Side-chain requirements of a nanobody directed at a Paracoccus Hpt domain-containing protein

The target is an Hpt domain-containing protein from Paracoccus.

Target sequence: MIDWNRVIDLRDAMRPDDTWPLIEAVLTEIEAHLSALDRRVPYLAEDLHLLFGLGATIGFSDFCDLCRRGEQQLSQTGRFDLGIPALRASFGHARQLFLRDLPHVIGDDRPDEASARAS

Starting nanobody (VHH), numbered sequentially along the chain: AVQLQASGGGFVQPGGSLRLSCAASGFTFRRYNMGWFRQAPGKEREFVSAISRILGITYYADSVKGRFTISRDNSKNTVYLQMNSLRAEDTATYYCAASLQALFGELSEDDVDYWGQGTQVTVSS

Co-folded model of the target and the binder:
């Protein structure tokens, strides 16, 4: 589930030209950190905490819940039973829904290749 | 055009303080990690500090931890470096840097997309 109020808050706090670049940066940042998890296992709790913060900025509520529960489990037991593949799958599903629905939520003000060329 | 304009350098005695500023224009500031590097005469440029995009997570070279503080003000498109307890070894030209690459710790020079012109810091008795 996506909390679209977070995305609307971002749009309202920024110039129109800046909204999509920031959203893209958030998605890219999450992807990079998710990709690095396997080689950063000693830092897993810290990385889950960071991923929670990133997901919250764009309202990825289910993804954030998994990050929070994983961090909590690591603190309490030293284990991460959900596993990295399930976390990546949650992000992938959220990203797919988000990109599908984003134009309908914030309007069609994304820069696209055609608009960039016309300028 | 992209510009990173660093300022705030100068002469200071050991133990003193300086605050560097780097004003950015020509790009969406919030999507970039920002950082500071320095280069002393005859030495290679070295990482000083970085602050991540989005969440503002800070990183410091060991040589400056506890003495330097990086911060950013997204409303002013500006990154700052507060330098306290300055030492002769801190004498260098300080360069601000901007990077689109994900930040896991120190900012790699190879990941820098834009460099500022630098500002001179001289720490001398």
């Amino acid at each position: 589930m996506i909390d679209w109020n977070r995305v609307i808050d971002l749009r309202d706090a920024m110039r129109p030209d800046d909204t999509w670049p920031l959203i893209e940066a958030v998605l890219t940042e999450i992807e990079a950190h998710l990709s690095a998890l396997d080689r950063r296992v000693p830092y897993l709790a810290e990385d889950l905490h960071l991923l929670f913060g990133l997901g919250a900025t764009i309202g990825f509520s289910d993804f954030c819940d998994l990050c929070r529960r994983g961090e909590q489990q690591l603190s309490q037991t030293g284990r991460f039973d959900l596993g990295i593949p399930a976390l990546r799958a949650s992000f992938g599903h959220a990203r797919q829904l988000f990109l599908r629905d984003l134009p309908h939520v914030i309007g069609d003000d994304r820069p696209d290749e055609a608009s960039a060329r016309a300028s | 055009a992209v510009q990173l304009q660093a300022s705030g350098g100068g002469f200071v005695q050991p133990g003193g303080s300086l605050r560097l500023s780097c004003a950015a224009s020509g790009f969406t500031f919030r999507r970039y990690n920002m950082g500071w590097f320095r280069q002393a005469p005859g030495k290679e440029r070295e990482f000083v500090s970085a602050i991540s995009r989005i969440l503002g997570i800070t990183y410091y070279a060991d040589s400056v931890k506890g003495r330097f503080t990086i911060s950013r003000d997204n409303s002013k498109n500006t990154v700052y470096l507060q330098m306290n307890s300055l030492r002769a070894e801190d004498t260098a030209t300080y360069y601000c840097a901007a990077s689109l690459q994900a930040l896991f710790g120190e900012l790699s020079e190879d990941d820098v997309d834009y460099w500022g012109q630098g500002t001179q810091v001289t720490v001398s008795s």

All structures are modelled, and all effects on binding are predicted from them rather than measured.

Step 1. For Leu55→Tyr, the prediction is that binding deteriorates sharply relative to the starting design, the first incumbent. In the binder's CDR2, Leu55 rests against Gly53 and Leu54 of a target helix, whereas the tyrosine variant cannot be placed reliably on the target. Glycine lets a neighbour come close to the helix backbone, and a larger, hydroxyl-bearing ring may not fit there. Leu55 is retained.

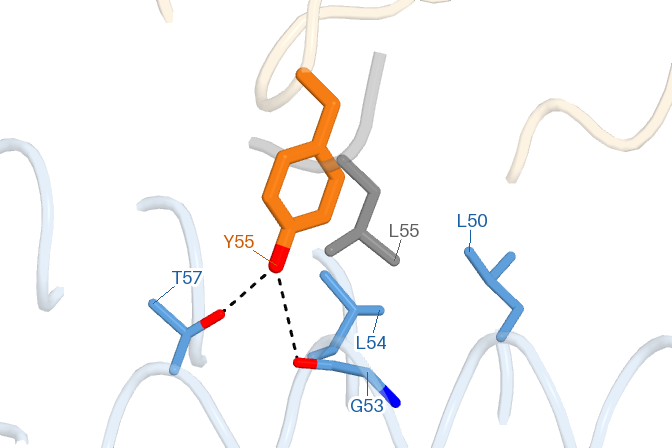
Leu55→Tyr, with the old side chain in gray, the new one in orange, and target Leu50, Gly53, Leu54 and Thr57 in blue. Dashes in these pictures mark polar contacts in a single prediction; only those that persist from model to model count as bonds in the text.

Step 2. Leu103→Asn seems, in the model, to hurt binding severely. Leu103 of CDR3 only grazes target Glu29 and His33, yet asparagine leaves the nanobody without a credible binding mode. Such slight contacts do not explain so large a loss. The incumbent stands.

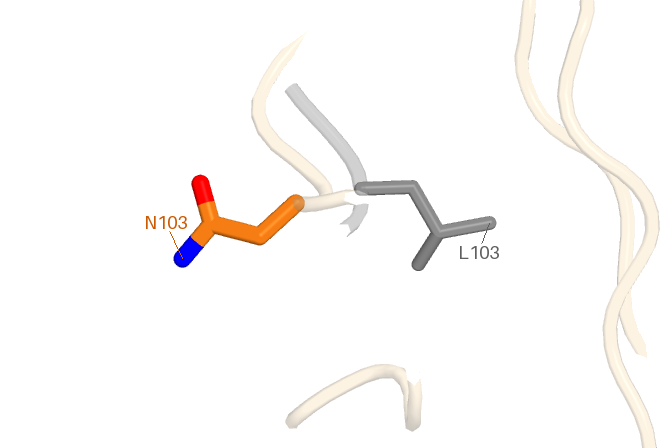
Leu103→Asn, laid onto the earlier design's pose, with no target residue close enough to draw.

Step 3. Arg53→Tyr in the binder is expected to lower affinity for the target greatly. Arg53, in CDR2, lies against target Ala25 and forms a salt bridge with Glu29; with tyrosine, no dependable complex emerges. A neutral ring cannot replace the charge pair, which suggests that this acidic site favors a flexible, positive partner. Arginine stays.

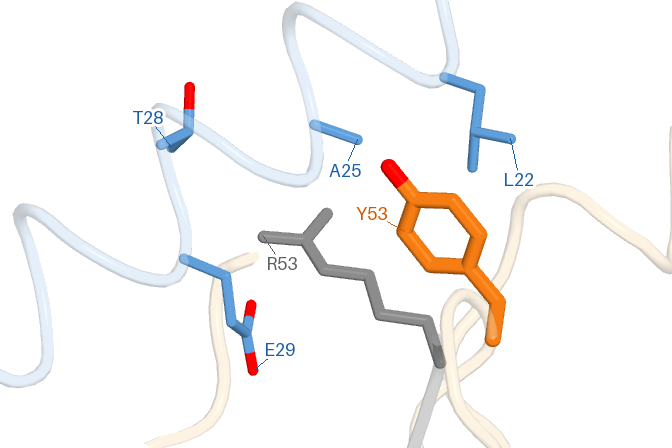
Arg53→Tyr beside target Leu22, Ala25, Thr28 and Glu29.

Step 4. With Phe104→Val, the binder is predicted to be looser than the incumbent. Phe104 of CDR3 covers target Ala32, His33, Ala36 and Arg40, and the shorter valine no longer reaches Ala36. Elsewhere, binder Ile57 meets target Leu50, binder Ala102 meets target Glu29, and the backbone of binder Leu103 hydrogen-bonds to target His33. CDR1, however, loses the hydrogen bond and packing of its Thr28 with target Asp18, and the contact of its Arg30 with target Leu22. The interface appears to shift without making up for the missing ring, and phenylalanine is kept.

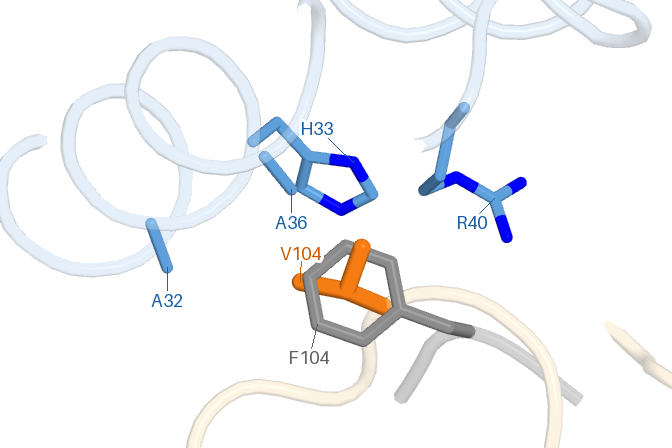
Phe104→Val with target Ala32, His33, Ala36 and Arg40.

Step 5. On computed assessment, Leu103→Tyr seems to hurt binding badly. Leucine's marginal contact with target Glu29 and His33 gives way to a complex of uncertain geometry. Since both a small amide and a large aromatic fare poorly, leucine's particular shape may matter, perhaps in supporting CDR3. The mutation is dropped.

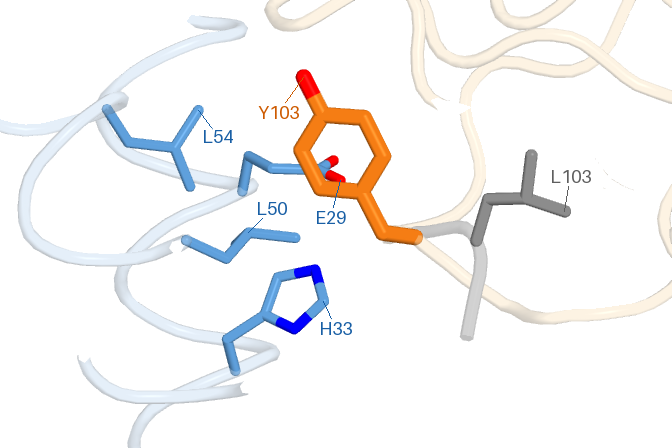
Leu103→Tyr, laid onto the earlier design's pose, with target Glu29, His33, Leu50 and Leu54.

Step 6. The conclusion for Leu103→Gln is that predicted binding deteriorates steeply. Glutamine is close to leucine in size but polar, and where leucine skims target Glu29 and His33, this variant finds no convincing placement. The contacts again offer little explanation, although a need for aliphatic character would fit all three replacements. Leu103 remains.

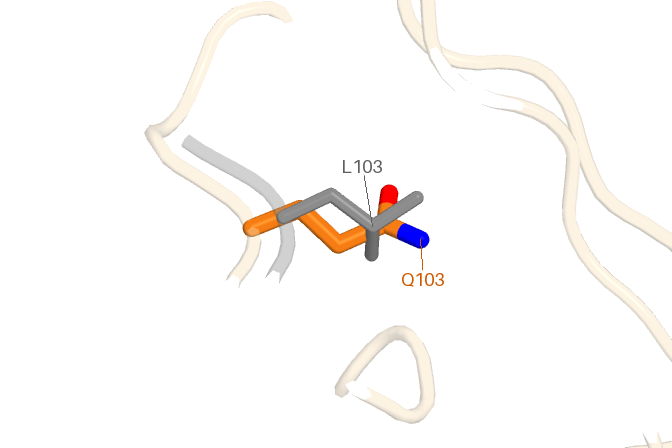
Leu103→Gln, superposed on the earlier design's pose, with no target residue near enough to show.

Step 7. Phe104→Trp appears to do great harm to modelled binding. Tryptophan touches the same target residues as phenylalanine, namely Ala32, His33, Ala36 and Arg40, while binder Ile54 loses contact with target Glu29. The larger ring may disturb the seating of CDR2, so reaching the same neighbours need not mean fitting equally well. The incumbent is unchanged.

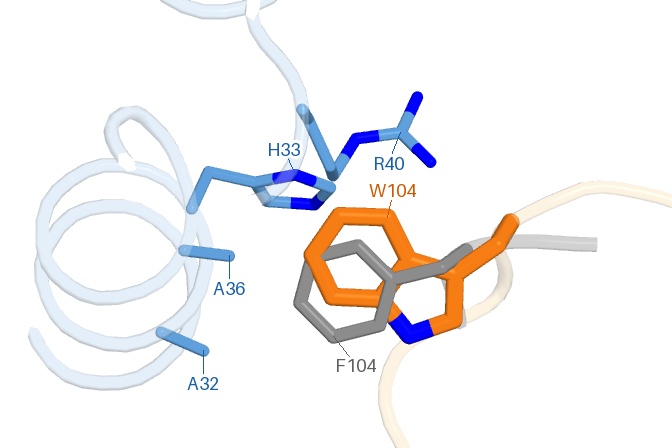
Phe104→Trp with target Ala32, His33, Ala36 and Arg40.

Step 8. Ile54→Asp is expected to reduce affinity for the target drastically. Ile54 of CDR2 nestles among target Val26, Glu29 and Leu54, and the aspartate variant has no trustworthy bound arrangement. A carboxylate here would probably be stripped of water by two hydrophobic neighbours and repelled by the acidic third. Isoleucine is retained.

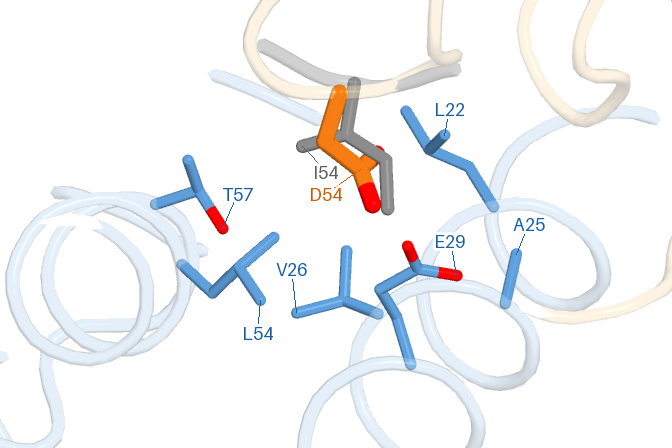
Ile54→Asp, laid onto the earlier design's pose, with target Leu22, Ala25, Val26, Glu29, Leu54 and Thr57.

Step 9. With Arg31→Ile, the binder is predicted to be tighter than the incumbent. Arg31 of CDR1 contacts target Pro21 and forms a salt bridge with Glu24; isoleucine gives up the bridge and lies across target Pro21, Leu22 and Ala25. Binder Thr28 also loses its hydrogen bond and packing with target Asp18, and binder Arg30 its packing with target Leu22. Covering this nonpolar patch apparently outweighs those losses, perhaps because water competes for exposed polar interactions. The Ile31 variant becomes the incumbent.

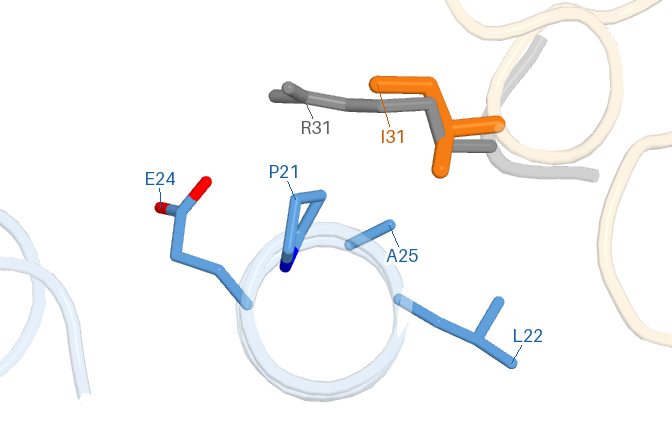
Arg31→Ile with target Pro21, Leu22, Glu24 and Ala25.

Step 10. For Leu55→Ile, the finding is that computed binding deteriorates. Isoleucine keeps the contact with target Leu54 but exchanges Gly53 for Leu50. Because the two side chains are isomers, the result points to shape, as the tyrosine variant did: leucine, branching farther from its backbone, may better fill the space over the glycine. Leu55 stays.

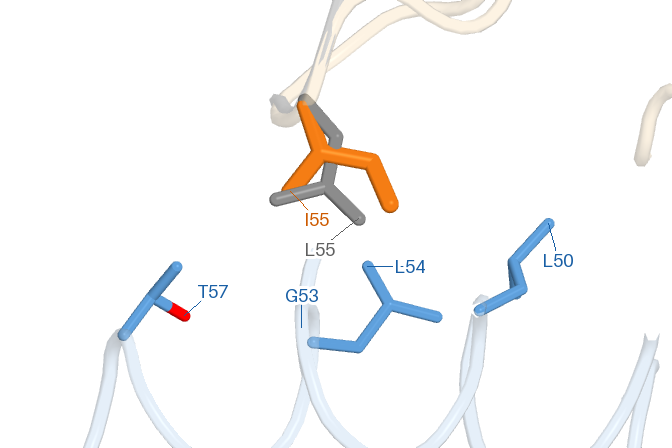
Leu55→Ile with target Leu50, Gly53, Leu54 and Thr57.

Step 11. Asn33→Ser seems to damage predicted binding heavily. Asn33 of the binder's CDR1 has no persistent contact with the target, yet the serine variant cannot be positioned with confidence. The interface does not account for this, though asparagine might help to organize the binder's own loops. The mutation is not carried forward.

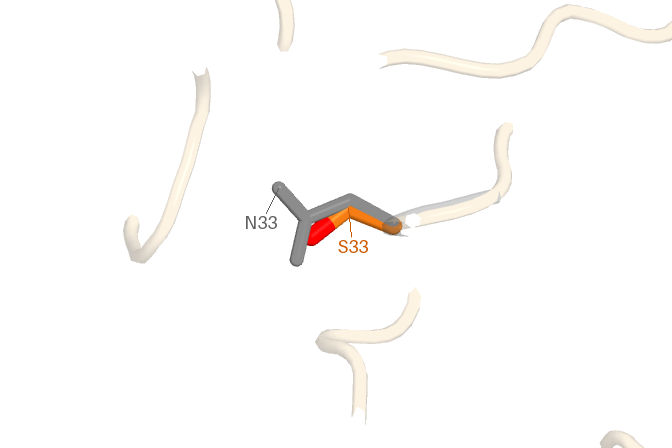
Asn33→Ser, laid onto the earlier design's pose, with no target residue close enough to draw.

Step 12. Phe104→Trp, in the binder carrying Ile31, is expected to lower affinity greatly. Both rings meet target His33, Ala36 and Arg40 in this background, and binder Ile54 once more parts from target Glu29. The recurrence strengthens the inference from step 7 that extra bulk in CDR3 is felt in CDR2. Phe104 is kept.

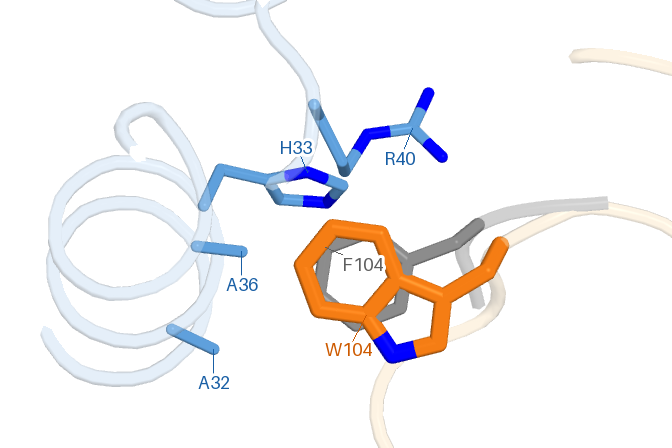
Phe104→Trp beside target Ala32, His33, Ala36 and Arg40.

Step 13. With Ile54→Val, the binder is modelled as looser than the incumbent. Isoleucine now spans target Ala25, Val26, Glu29 and Leu54, whereas valine, one carbon smaller, reaches only Val26 and Leu54. The penalty is milder than for aspartate, consistent with a residue that has suitable chemistry but underfills the site. Binder Ile54 remains.

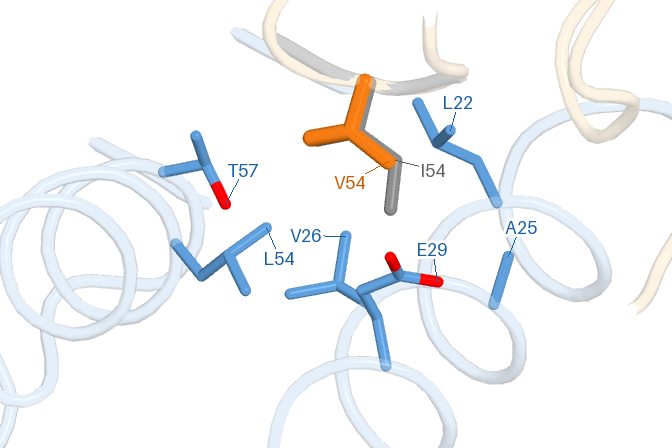
Ile54→Val with target Leu22, Ala25, Val26, Glu29, Leu54 and Thr57.

Step 14. By prediction, Ile54→Tyr seems to hurt binding severely. Isoleucine's contacts with target Ala25, Val26, Glu29 and Leu54 give way to no well-defined complex. Taken with aspartate and valine, tyrosine suggests a largely hydrophobic site of limited volume, which isoleucine fills and an aromatic ring overflows. The incumbent stands.

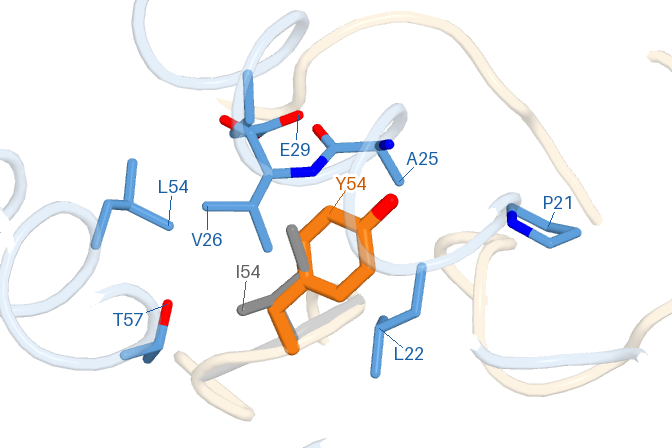
Ile54→Tyr, laid onto the earlier design's pose, among target residues including Ala25, Val26, Glu29 and Leu54.

Step 15. The calculation for Phe104→Met indicates a large loss of binding. Phenylalanine engages target His33, Ala36 and Arg40; methionine keeps the first two and adds Ala32 but leaves Arg40. A flexible chain lacks the flat face that a ring can offer to histidine and arginine. Together with valine and tryptophan, this suggests that both aromatic shape and size matter. Phenylalanine is retained.

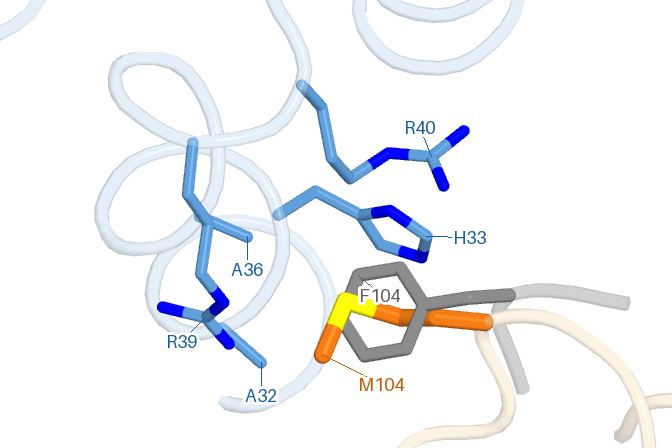
Phe104→Met with target Ala32, His33, Ala36, Arg39 and Arg40.

Step 16. For Ile31→Trp, the prediction is that binding deteriorates sharply. Isoleucine sits over target Pro21, Leu22 and Ala25, while the tryptophan variant yields no reliable bound structure. Hydrophobicity alone thus seems insufficient, and the patch probably suits a compact side chain better than either a long arginine or a broad indole. Ile31 stays.

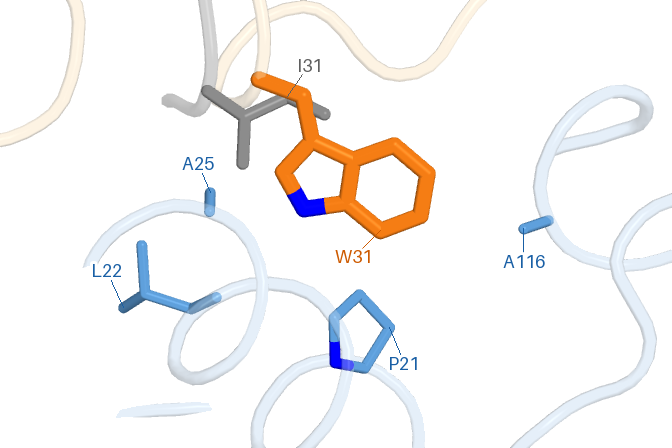
Ile31→Trp with target Pro21, Leu22, Ala25 and Ala116.

Step 17. Arg30→Ile seems, in the model, to help binding. Arg30 of CDR1 only brushes target Ala13, Met14 and Asp18, whereas isoleucine settles against Asp18 and Leu22. Binder Ile31 gives up its own contact with target Leu22, so the two isoleucines divide this stretch of helix between them. Firm packing plausibly contributes more here than a loosely held charge. The mutation joins the incumbent.

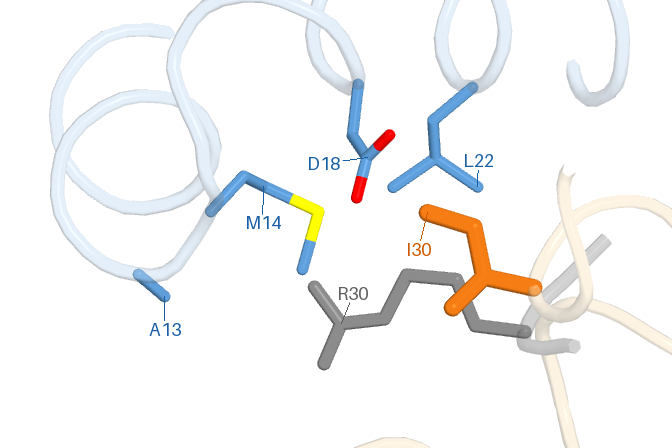
Arg30→Ile with target Ala13, Met14, Asp18 and Leu22.

The best design overall is Arg30→Ile + Arg31→Ile. It is predicted to bind far better than the starting nanobody, and its interface is modelled with confidence.

Final sequence: AVQLQASGGGFVQPGGSLRLSCAASGFTFIIYNMGWFRQAPGKEREFVSAISRILGITYYADSVKGRFTISRDNSKNTVYLQMNSLRAEDTATYYCAASLQALFGELSEDDVDYWGQGTQVTVSS

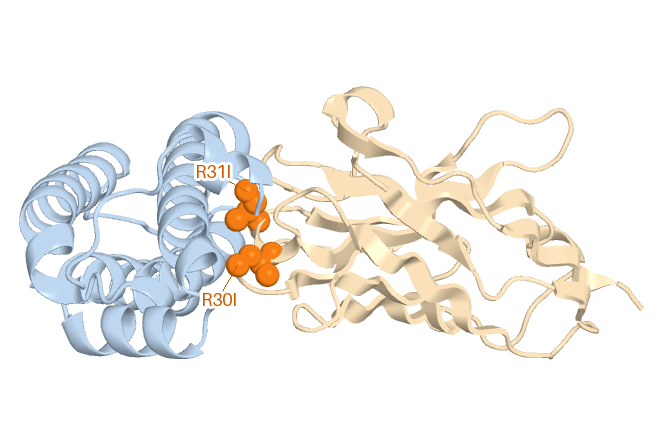
The whole final complex, with the target in pale blue, the binder in pale orange, and the side chains that differ from the start as orange spheres.

The predictions favor a binder that meets this target's helices with closely fitted, mostly nonpolar side chains from all three loops. In CDR1, they prefer isoleucine to arginine at positions 30 and 31, the first against target Asp18 and Leu22, the second against Pro21 and Ala25. In CDR2, they favor Arg53 for its salt bridge to target Glu29, Ile54 among target Ala25, Val26, Glu29 and Leu54, and Leu55 over target Gly53 and Leu54. In CDR3, they favor the single aromatic ring of Phe104 against target His33, Ala36 and Arg40.

The same predictions argue against larger aromatics at binder positions 31, 54, 55 and 104, against tyrosine in place of Arg53, and against an acid at position 54. Even modest changes, such as valine at 54, isoleucine at 55 or methionine at 104, carry a computed cost. Binder Asn33 and Leu103 are also best preserved, since every replacement tried is strongly disfavored despite their scant contact with the target.